# Redesigning an antibody against an acyl carrier protein

The target is an acyl carrier protein from Coprococcus catus. The antibody's site on it spans helices and loops, and is rich in aspartate and glutamate, with hydrophobic residues among them.

Target sequence: MTRDQVKDIVFRTFTDVIADDEIEITEDSGIMDDLDMDSIEMQEVFSDLEEEFEVEILDSMLKRMITIGDVIDVMTELQGKAD

Starting antibody Fv: VH: QVQLQESGPGLVKPSETLSLTCTVSGGSVSSRRAYWGWIRQPPGKGLEWIGSISHSGSTNYNPSLKSRVTISVDTSKNQFSLKMNSMTAADTAVYYCARLHVRFDRRSDYYLYVYLAYWGQGTLVTVSS VL: QSALTQPPSVSGAPGQRVAISCTGSSANIGAGIAVHWYQQLPRTAPKLLIYGNSKRISGVPDRFSGSQSGTSASLVITGLQPEDEADYFCQSLDSSTNHVVFGTGTKVTVL

Predicted complex (target, then binder):
């Protein structure tokens, strides 16, 4: 998968969980600081991403995920290694 | 993380008004994505939906209770509240507050899902003279 | 709106499989609305177990599984454990009013 393909899936996943068309989502969006997501919402996102990409997201990888762009970067790395 | 705690009187006289408060910590009651709900459970019985309020003040009440129920938000105290008028013995129950998650799932034609992600510990309200 | 119907109780020995049905109508489950499941241990608050028909909350063992078909849903517990003894509630939404609709509840007893 290309980074743009990964980006599309990550954006759709966050959009589904947030469920608010008026909230703008960008790669620079801070998951906690800008989107105010709680820990269960984040577990839902990561569970959905693990299912979509058929990978496991490790705790060390979660620490790197501050913005949505970080999520895209980590998921792109995981896809690259799976290939 | 988000935590909820109910507070209020444990004993209410018949015909009086129940007033319960839920204190929210680890999050904001005015969060744009948050919906706040009340549920009750008579001792040894099932769960009954009372109603909810959104960040914008929109309410959704159980039709069988709607005439007696008011749910409101106090942003200055980070709380939301339940008032229920005309209490009777049938209203004796454990009352729970909850934070609802509202989301879509693209595999279901983006239909809106509503479920109770965080629950308070519950508070018993007994209606007795 | 109407409650979702569950059996009042089910039981099994440790290691066995139990299934809890959740029967709705065309106004809720039959309209394609997802079913969610809550576990209520004795004298505790309910907690979310499964959402979106089949998705387990983090920390829920994979011996818990959910499914939906037609106007009904099912929660299955395989490899039944003593700590699974609890009340279980399904929940959906009325499609016309968006009211939360709970199931009648099922007590699971581990023999």
């Amino acid at each position: 998968m290309t980074r743009d393909q990964v980006k599309d899936i990550v954006f759709r996943t966050f959009t589904d969980v947030i469920a608010d068309d008026e909230i703008e989502i960008t790669e620079d969006s801070g998951i906690m600081d800008d989107l105010d997501m709680d820990s269960i919402e984040m577990q839902e996102v990561f569970s959905d991403l693990e299912e979509e990409f058929e990978v496991e997201i490790l705790d060390s990888m979660l620490k790197r995920m501050i913005t949505i762009g970080d999520v895209i970067d980590v998921m792109t790395e995981l896809q690259g290694k799976a290939d | 993380q988000v935590q909820l705690q109910e507070s209020g009187p444990g004993l209410v006289k018949p015909s009086e008004t129940l007033s319960l408060t839920c204190t929210v910590s680890g999050g904001s009651v005015s969060s744009r994505r948050a919906y706040w709900g009340w549920i009750r459970q008579p001792p040894g019985k099932g769960l009954e939906w009372i109603g909810s309020i959104s960040h914008s003040g929109s309410t959704n009440y159980n039709p069988s209770l709607k005439s007696r129920v008011t749910i409101s938000v106090d942003t200055s105290k980070n709380q939301f509240s339940l008032k229920m008028n005309s209490m009777t013995a049938a209203d004796t129950a454990v009352y729970y507050c909850a934070r609802l998650h509202v989301r879509f799932d693209r595999r279901s034609d983006y239909y809106l899902y509503v479920y109770l992600a965080y629950w308070g510990q519950g508070t018993l309200v007994t209606v007795s003279s | 709106q109407s409650a979702l119907t569950q059996p009042p109780s089910v039981s099994g020995a440790p290691g066995q499989r139990v299934a809890i049905s959740c029967t709705g109508s065309s106004a809720n489950i039959g309209a394609g609305i997802a079913v969610h499941w809550y576990q209520q241990l004795p004298r505790t608050a309910p907690k979310l177990l499964i959402y979106g028909n089949s998705k387990r909350i983090s920390g829920v063992p994979d011996r818990f599984s959910g499914s939906q078909s037609g106007t009904s849903a099912s929660l299955v517990i395989t490899g039944l454990q003593p700590e699974d003894e609890a009340d279980y509630f399904c929940q959906s939404l009325d499609s016309s009013t968006n009211h939360v609709v709970f199931g009648t509840g099922t007590k699971v007893t581990v023999l």

All structures and binding outcomes here are computed predictions, not laboratory measurements. HC and LC mark the antibody's heavy and light chains, each numbered sequentially, and residues without a prefix belong to the target. Each design is compared with the template, the best design so far.

## HC D105S

HC D105, in CDR-H3, only grazes D16. Does predicted binding go down with serine here?

No, it stays about level, and we keep the starting template. The serine makes no lasting contact, so this position seems to contribute little.

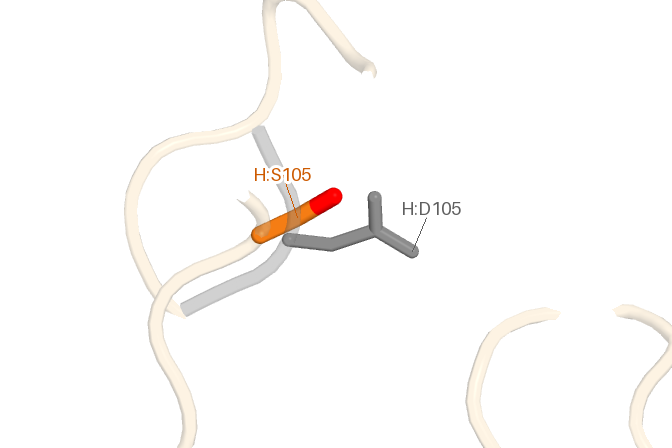
HC D105S, with the old binder laid onto the new pose, the old side chain gray and the new orange; target residues, blue in these close-ups, are too distant to appear. In every panel, a dashed line is a polar contact in that particular model; the discussion ignores those that don't recur across predictions.

## HC R106E and LC Y51H

HC R106 lies against R12 and forms a salt bridge with D16, while the framework residue LC Y51 rests on E44. Would you expect glutamate and histidine here to enhance affinity, reduce it or leave it alone?

They are predicted to reduce it. The histidine still meets E44, but the glutamate puts negative charge beside D16. Repulsion is plausible, though we cannot separate the two changes.

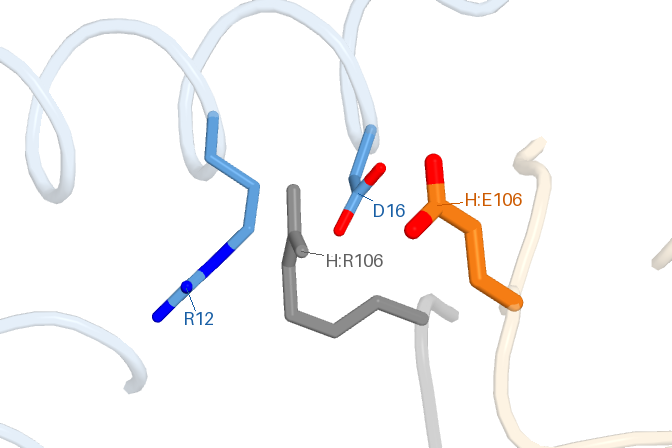
HC R106E with target residues R12 and D16.

## HC R33K, R103N, Y110S and LC Y51Q

HC R33, in CDR-H1, lies on I18, I23 and M37, bonds to the backbone of L35 and D36, and pairs with E41. HC R103 touches V17 and pairs with E44 and D48. HC Y110 brushes D16, and LC Y51 meets E44. Do these four changes improve on the template?

No, predicted binding declines sharply, and the model cannot place the antibody reliably. Losing the well-connected arginines is a likely cause, but no change is isolated.

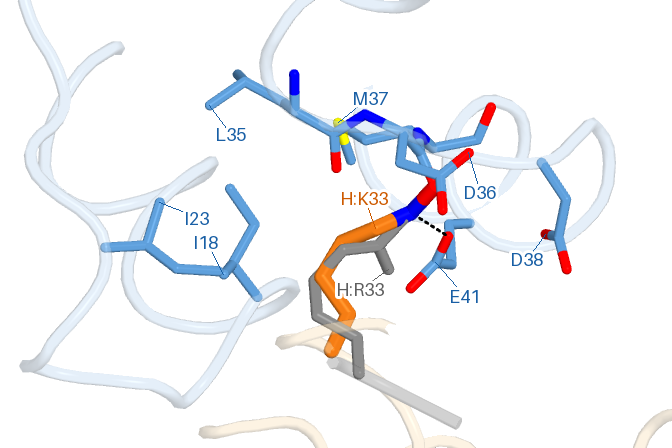
HC R33K with target residues including I18, I23, D36 and E41.

## HC F104R and LC K55R

HC F104 rests on D16 and A19, its backbone hydrogen-bonded to that of D16. LC K55, in CDR-L2, pairs with D48. With arginine at both, does predicted binding fall?

No, it rises, and this becomes the template. HC R104 keeps the old contacts and adds a salt bridge to D21, while LC R55 reaches both D48 and E51. Arginine's long reach and broad charged tip probably suit these carboxylates, though the credit belongs to the pair.

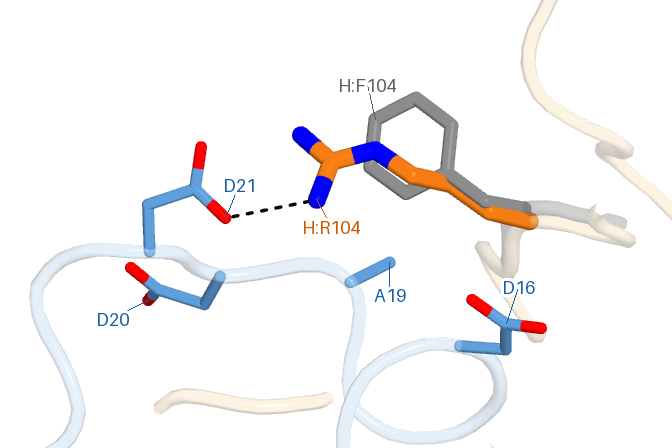
HC F104R with target residues D16, A19, D20 and D21.

## HC Y118W

HC Y118, late in CDR-H3, lies against D38 and I40 and hydrogen-bonds to D38, S39 and the I40 backbone. How would you classify tryptophan here: helpful, harmful or neutral?

Helpful: predicted affinity rises, and we carry the change forward. Tryptophan keeps the D38 bond and the packing but gives up the other bonds, while HC V2 now touches D38. The larger ring may cover this patch well enough to outweigh that loss.

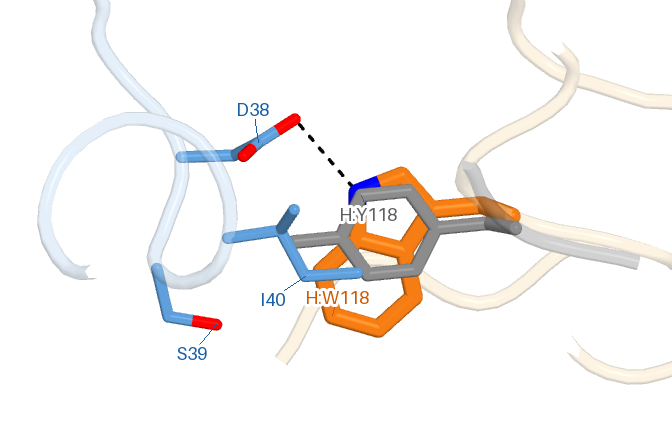
HC Y118W with target residues D38, S39 and I40.

## HC S31E

HC S31, in CDR-H1, makes only glancing contact with D36 in this template. Does glutamate here improve binding in the model?

No, it declines steeply. The glutamate also barely reaches D36, and small shifts elsewhere hardly explain so large a drop. Adding negative charge near an acidic loop may be the cost.

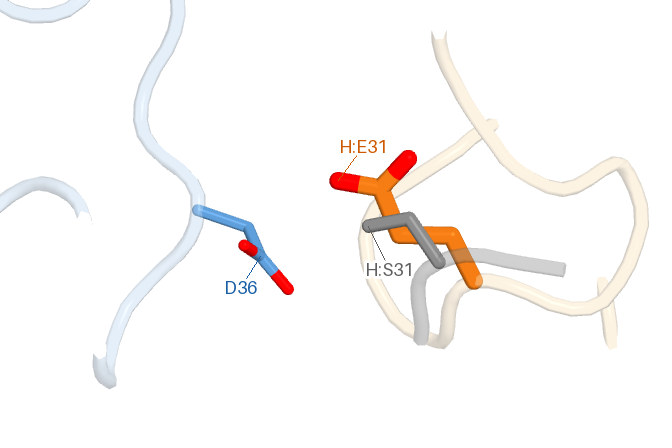
HC S31E with target residue D36.

## HC H101I and R107N

HC H101 hydrogen-bonds to D38 and sits against I40 and E41. HC R107 pairs with D48 and E51. Do isoleucine and asparagine lower predicted binding?

Yes, greatly. Isoleucine retains the packing but cannot make the hydrogen bond, and asparagine finds no stable partner. Either loss of polar contact could be responsible.

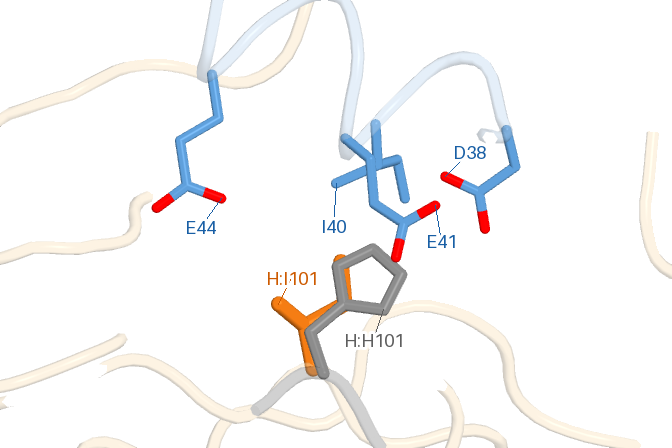
HC H101I with target residues D38, I40, E41 and E44.

## HC V29I and W118Y

HC V29 has no regular contact with the target, while HC W118 bonds to D38 and covers D38 and I40. Is the isoleucine and tyrosine version better, worse or neutral?

Its predicted affinity is far worse. Tyrosine bonds to S39 and the I40 backbone instead of D38, and isoleucine stays off the target. This agrees with the earlier preference for tryptophan, although HC V29I might also disturb its own loop.

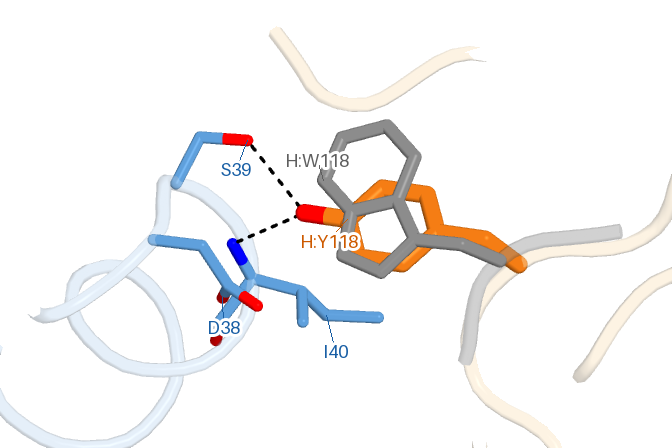
HC W118Y with target residues D38, S39 and I40.

## HC L112P, Y113W and LC Y51M, S58T

In CDR-H3, HC L112 skims A19 and HC Y113 has no settled contact. LC Y51 rests on E44, and LC S58, in CDR-L2, on Q43. Compared with the template, do these four changes improve binding?

Yes, predicted binding improves, and all four enter the template. Methionine spans Q43 and E44, and threonine hydrogen-bonds to Q43. The proline stays off the target and the tryptophan only brushes E44, yet HC R106 moves from R12 to D48, E51 and E52. A reshaped CDR-H3 may explain that move, but we cannot credit any single change.

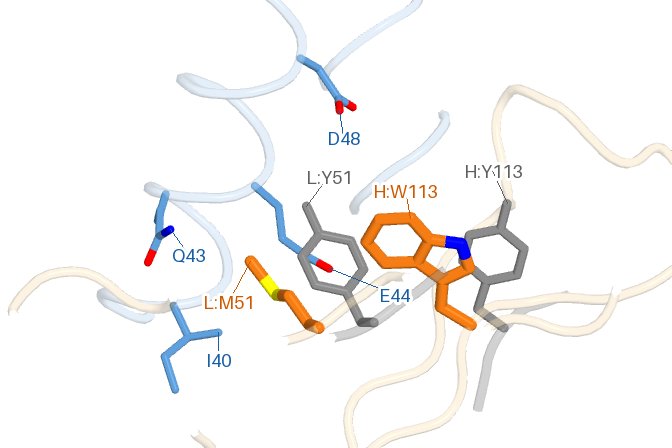
LC Y51M and HC Y113W with target residues I40, Q43, E44 and D48.

## HC R33H, R104W, R106E and LC R55G

All four arginines form salt bridges: HC R33 with E41, HC R104 with D21, HC R106 with D48, E51 and E52, and LC R55 with D48 and E51. Does predicted binding drop with these replacements?

Yes, severely. Histidine keeps a hydrogen bond to E41, tryptophan loses D21, glutamate turns toward R12 and D16, and glycine loses contact. Removing so much positive charge probably matters, though the individual shares are unknown.

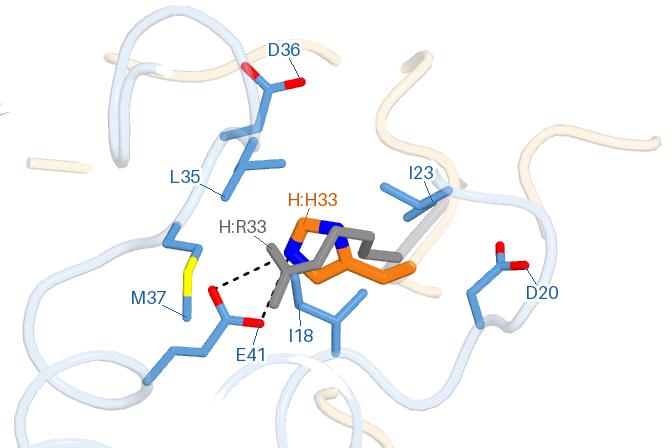
HC R33H with target residues including I18, I23, D36 and E41.

## HC A34G, R104K, W118Y and LC M51Y

HC A34 makes no steady contact. HC R104 bonds to the T15 and D16 backbone and pairs with D21, HC W118 covers D38 and I40, and LC M51 spans Q43 and E44. Is this combination enhancing, reducing or neutral?

It strongly reduces predicted affinity. Lysine misses T15 and D21, and LC Y51 loses Q43. HC Y118 keeps the tryptophan's contacts, and glycine gains none. Charge alone may not suffice at HC 104, but the other changes cloud that inference.

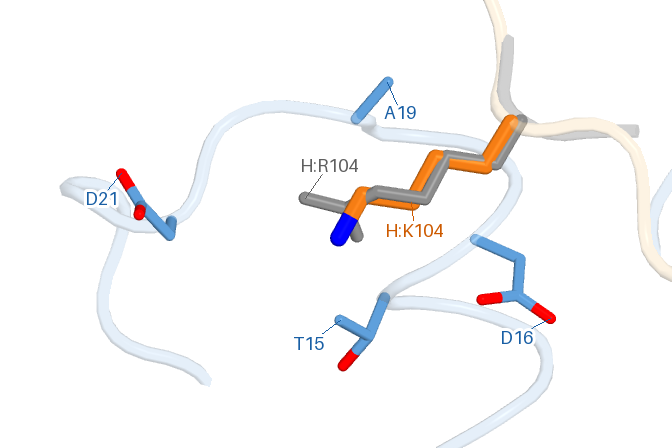
HC R104K with target residues T15, D16, A19 and D21.

## HC R32Q and LC M51I

HC R32, in CDR-H1, forms salt bridges with D20 and E22, and LC M51 touches Q43 and E44. Do glutamine and isoleucine bring an improvement?

No, predicted binding is about on a par, so the template stands. Glutamine settles on I23, isoleucine keeps only E44, and LC R55 gains a bridge to E44. The HC R32 bridges appear dispensable, unless the new contacts compensate for them.

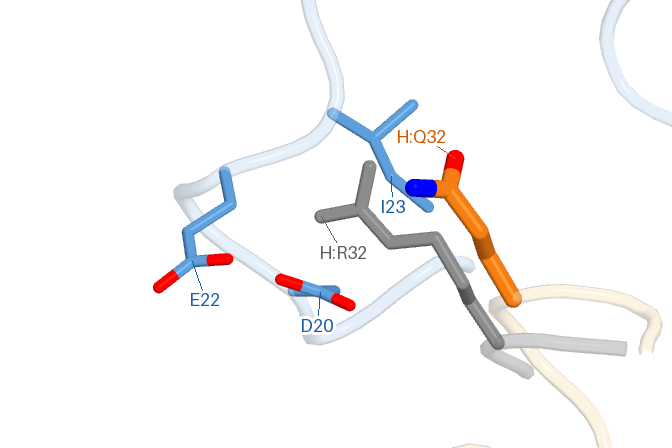
HC R32Q with target residues D20, E22 and I23.

## HC R106E

In this template, HC R106 faces D48, E51 and E52. Does reversing its charge, with nothing else changed, lower predicted binding?

Yes, it does. Glutamate leaves that acidic cluster and pairs with R12, but it also lies near the negative D16. The new bridge apparently cannot repay the lost ones and the likely repulsion.

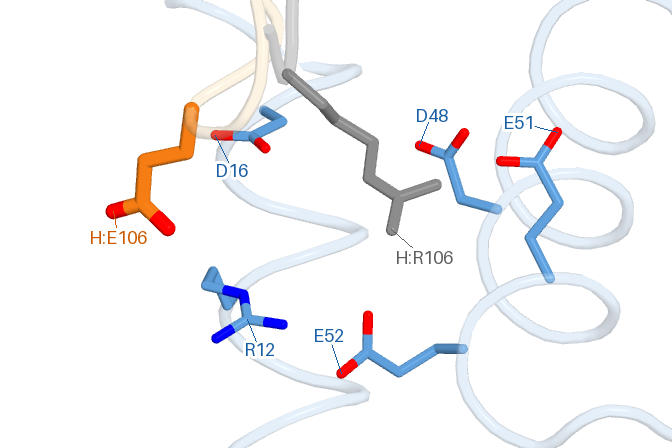
HC R106E with target residues R12, D16, D48, E51 and E52.

## HC R104F and LC R55K

HC R104 reaches T15, D16, A19 and D21, while LC R55 lies on S47 and pairs with D48 and E51. Is restoring the starting residues favorable, unfavorable or neutral?

It is predicted to be highly unfavorable. Phenylalanine keeps A19 and the D16 backbone bond, and lysine merely hydrogen-bonds to S47. The salt bridges vanish at both positions, which supports their value as a pair.

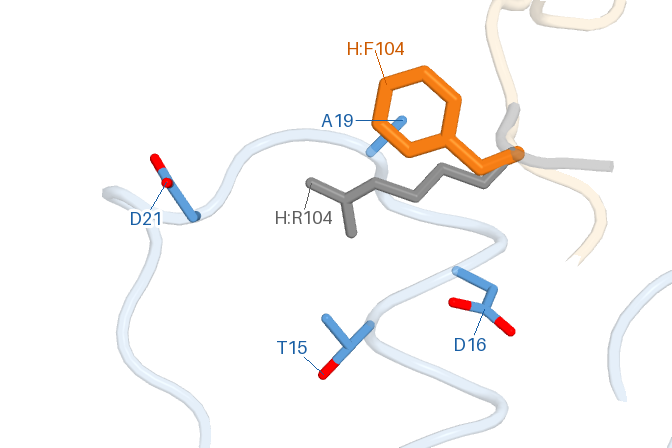
HC R104F with target residues T15, D16, A19 and D21.

## HC A117E

HC A117, in CDR-H3, only just reaches I40. Does a longer, charged glutamate improve on it?

No, predicted binding falls a long way. Glutamate does lie against I40, but it brings its charge close to D38 and E41, and HC H101 loses its hold on D38 and I40. Repulsion probably outweighs the added packing.

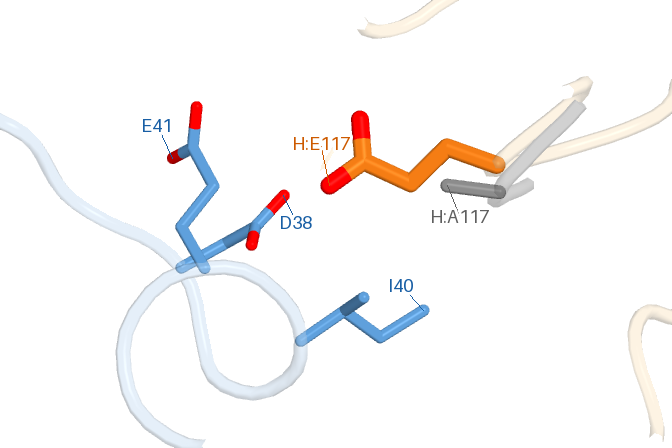
HC A117E with target residues D38, I40 and E41.

## HC R33E and R103F

HC R33 lies on I18 and I23, bonds to the D36 backbone and pairs with E41. HC R103 rests on V17 and E44 and pairs with D48. Do glutamate and phenylalanine weaken predicted binding?

Yes, drastically, and no trustworthy pose emerges. We cannot read new contacts, but neither replacement can form a salt bridge with the old acidic partners.

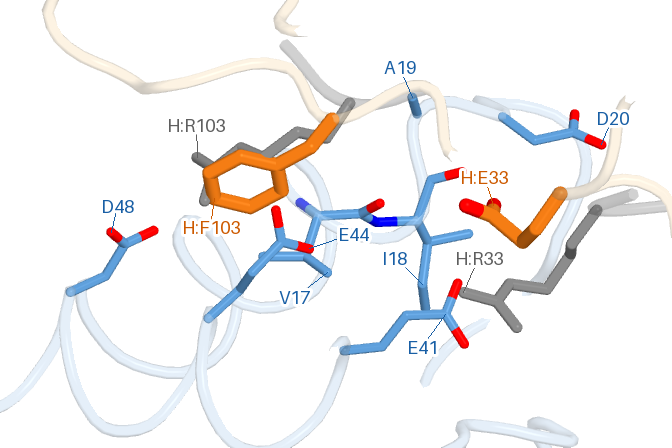
HC R33E and R103F laid onto the earlier design's pose, with target residues including V17, I18, E41, E44 and D48.

## HC S31F and R103H

HC S31 now hydrogen-bonds to D36, and HC R103 pairs with D48 beside V17 and E44. Should phenylalanine and histidine raise affinity, lower it or make no difference?

They lower it greatly in the prediction. Phenylalanine leans on D36 without the bond. Histidine hydrogen-bonds to E44 and D48 but, being mostly uncharged, probably substitutes poorly for the salt bridge. Either change could contribute.

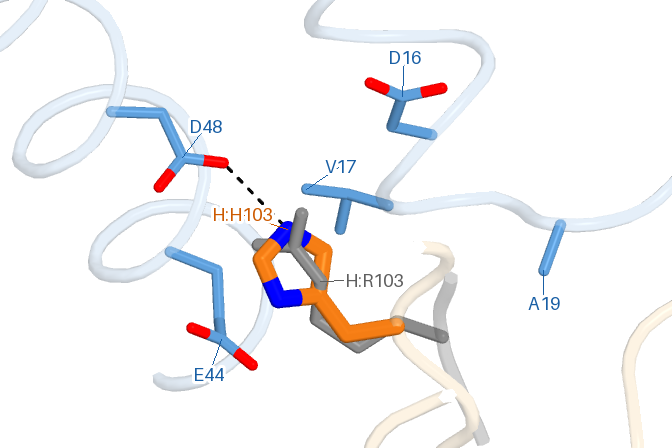
HC R103H with target residues including V17, E44 and D48.

## LC R55F and I57P

LC R55 pairs with D48 and E51, and nearby LC I57 lightly touches I40 and Q43. Do phenylalanine and proline improve on the template?

No, predicted binding declines. The ring lies across Q43, E44 and S47, while proline just brushes Q43. Packing seems not to replace the salt bridges, though proline may also alter the loop.

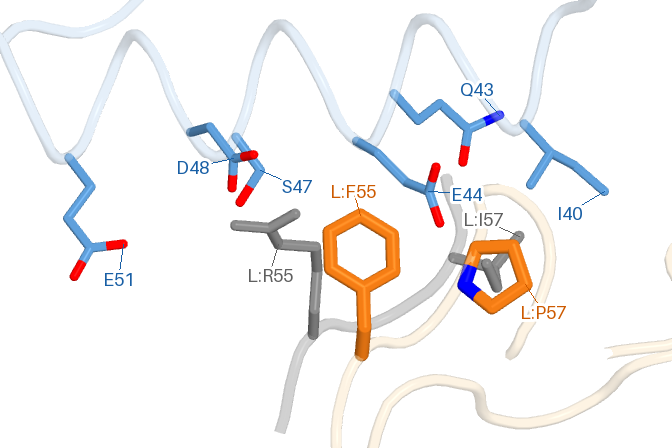
LC R55F and I57P with target residues including Q43, E44, S47, D48 and E51.

## What this target wants

The best design carries HC F104R, L112P, Y113W and Y118W with LC Y51M, K55R and S58T. It is predicted to bind far better than the start, with a confidently modelled interface.

Final sequence: VH: QVQLQESGPGLVKPSETLSLTCTVSGGSVSSRRAYWGWIRQPPGKGLEWIGSISHSGSTNYNPSLKSRVTISVDTSKNQFSLKMNSMTAADTAVYYCARLHVRRDRRSDYYPWVYLAWWGQGTLVTVSS VL: QSALTQPPSVSGAPGQRVAISCTGSSANIGAGIAVHWYQQLPRTAPKLLIMGNSRRITGVPDRFSGSQSGTSASLVITGLQPEDEADYFCQSLDSSTNHVVFGTGTKVTVL

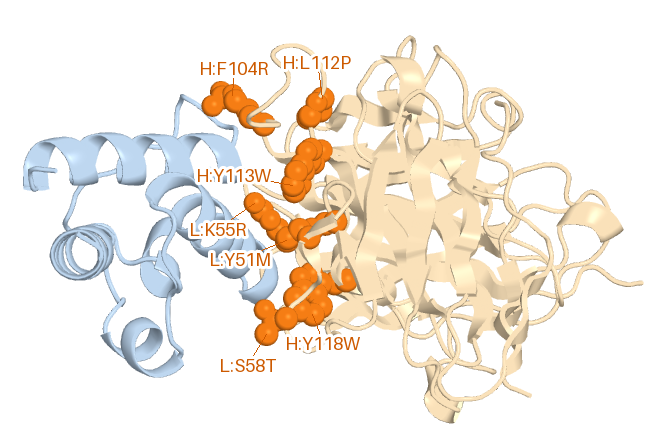
The final complex, with the target pale blue, the binder pale orange and side chains that differ from the start as orange spheres.

Above all, the predictions favor arginines facing the target's acidic groups: HC R33 at E41, HC R103 at D48, HC R104 at D21, HC R106 at D48, E51 and E52, and LC R55 at D48 and E51. Only HC R106 is tested alone, so the evidence for the others comes from combined changes. HC R32 appears more tolerant.

Around D38 and I40, the predictions favor rings that both pack and hydrogen-bond: tryptophan at HC 118 and, less certainly, histidine at HC 101. Near Q43 and E44, the best design uses HC Y115, flexible LC M51 and the hydroxyl of LC T58, with HC P112 and W113 perhaps shaping CDR-H3.

The predictions argue against glutamate at HC 31, 106 or 117, and against trading the main arginines for shorter or uncharged side chains, even when the replacements still touch the target.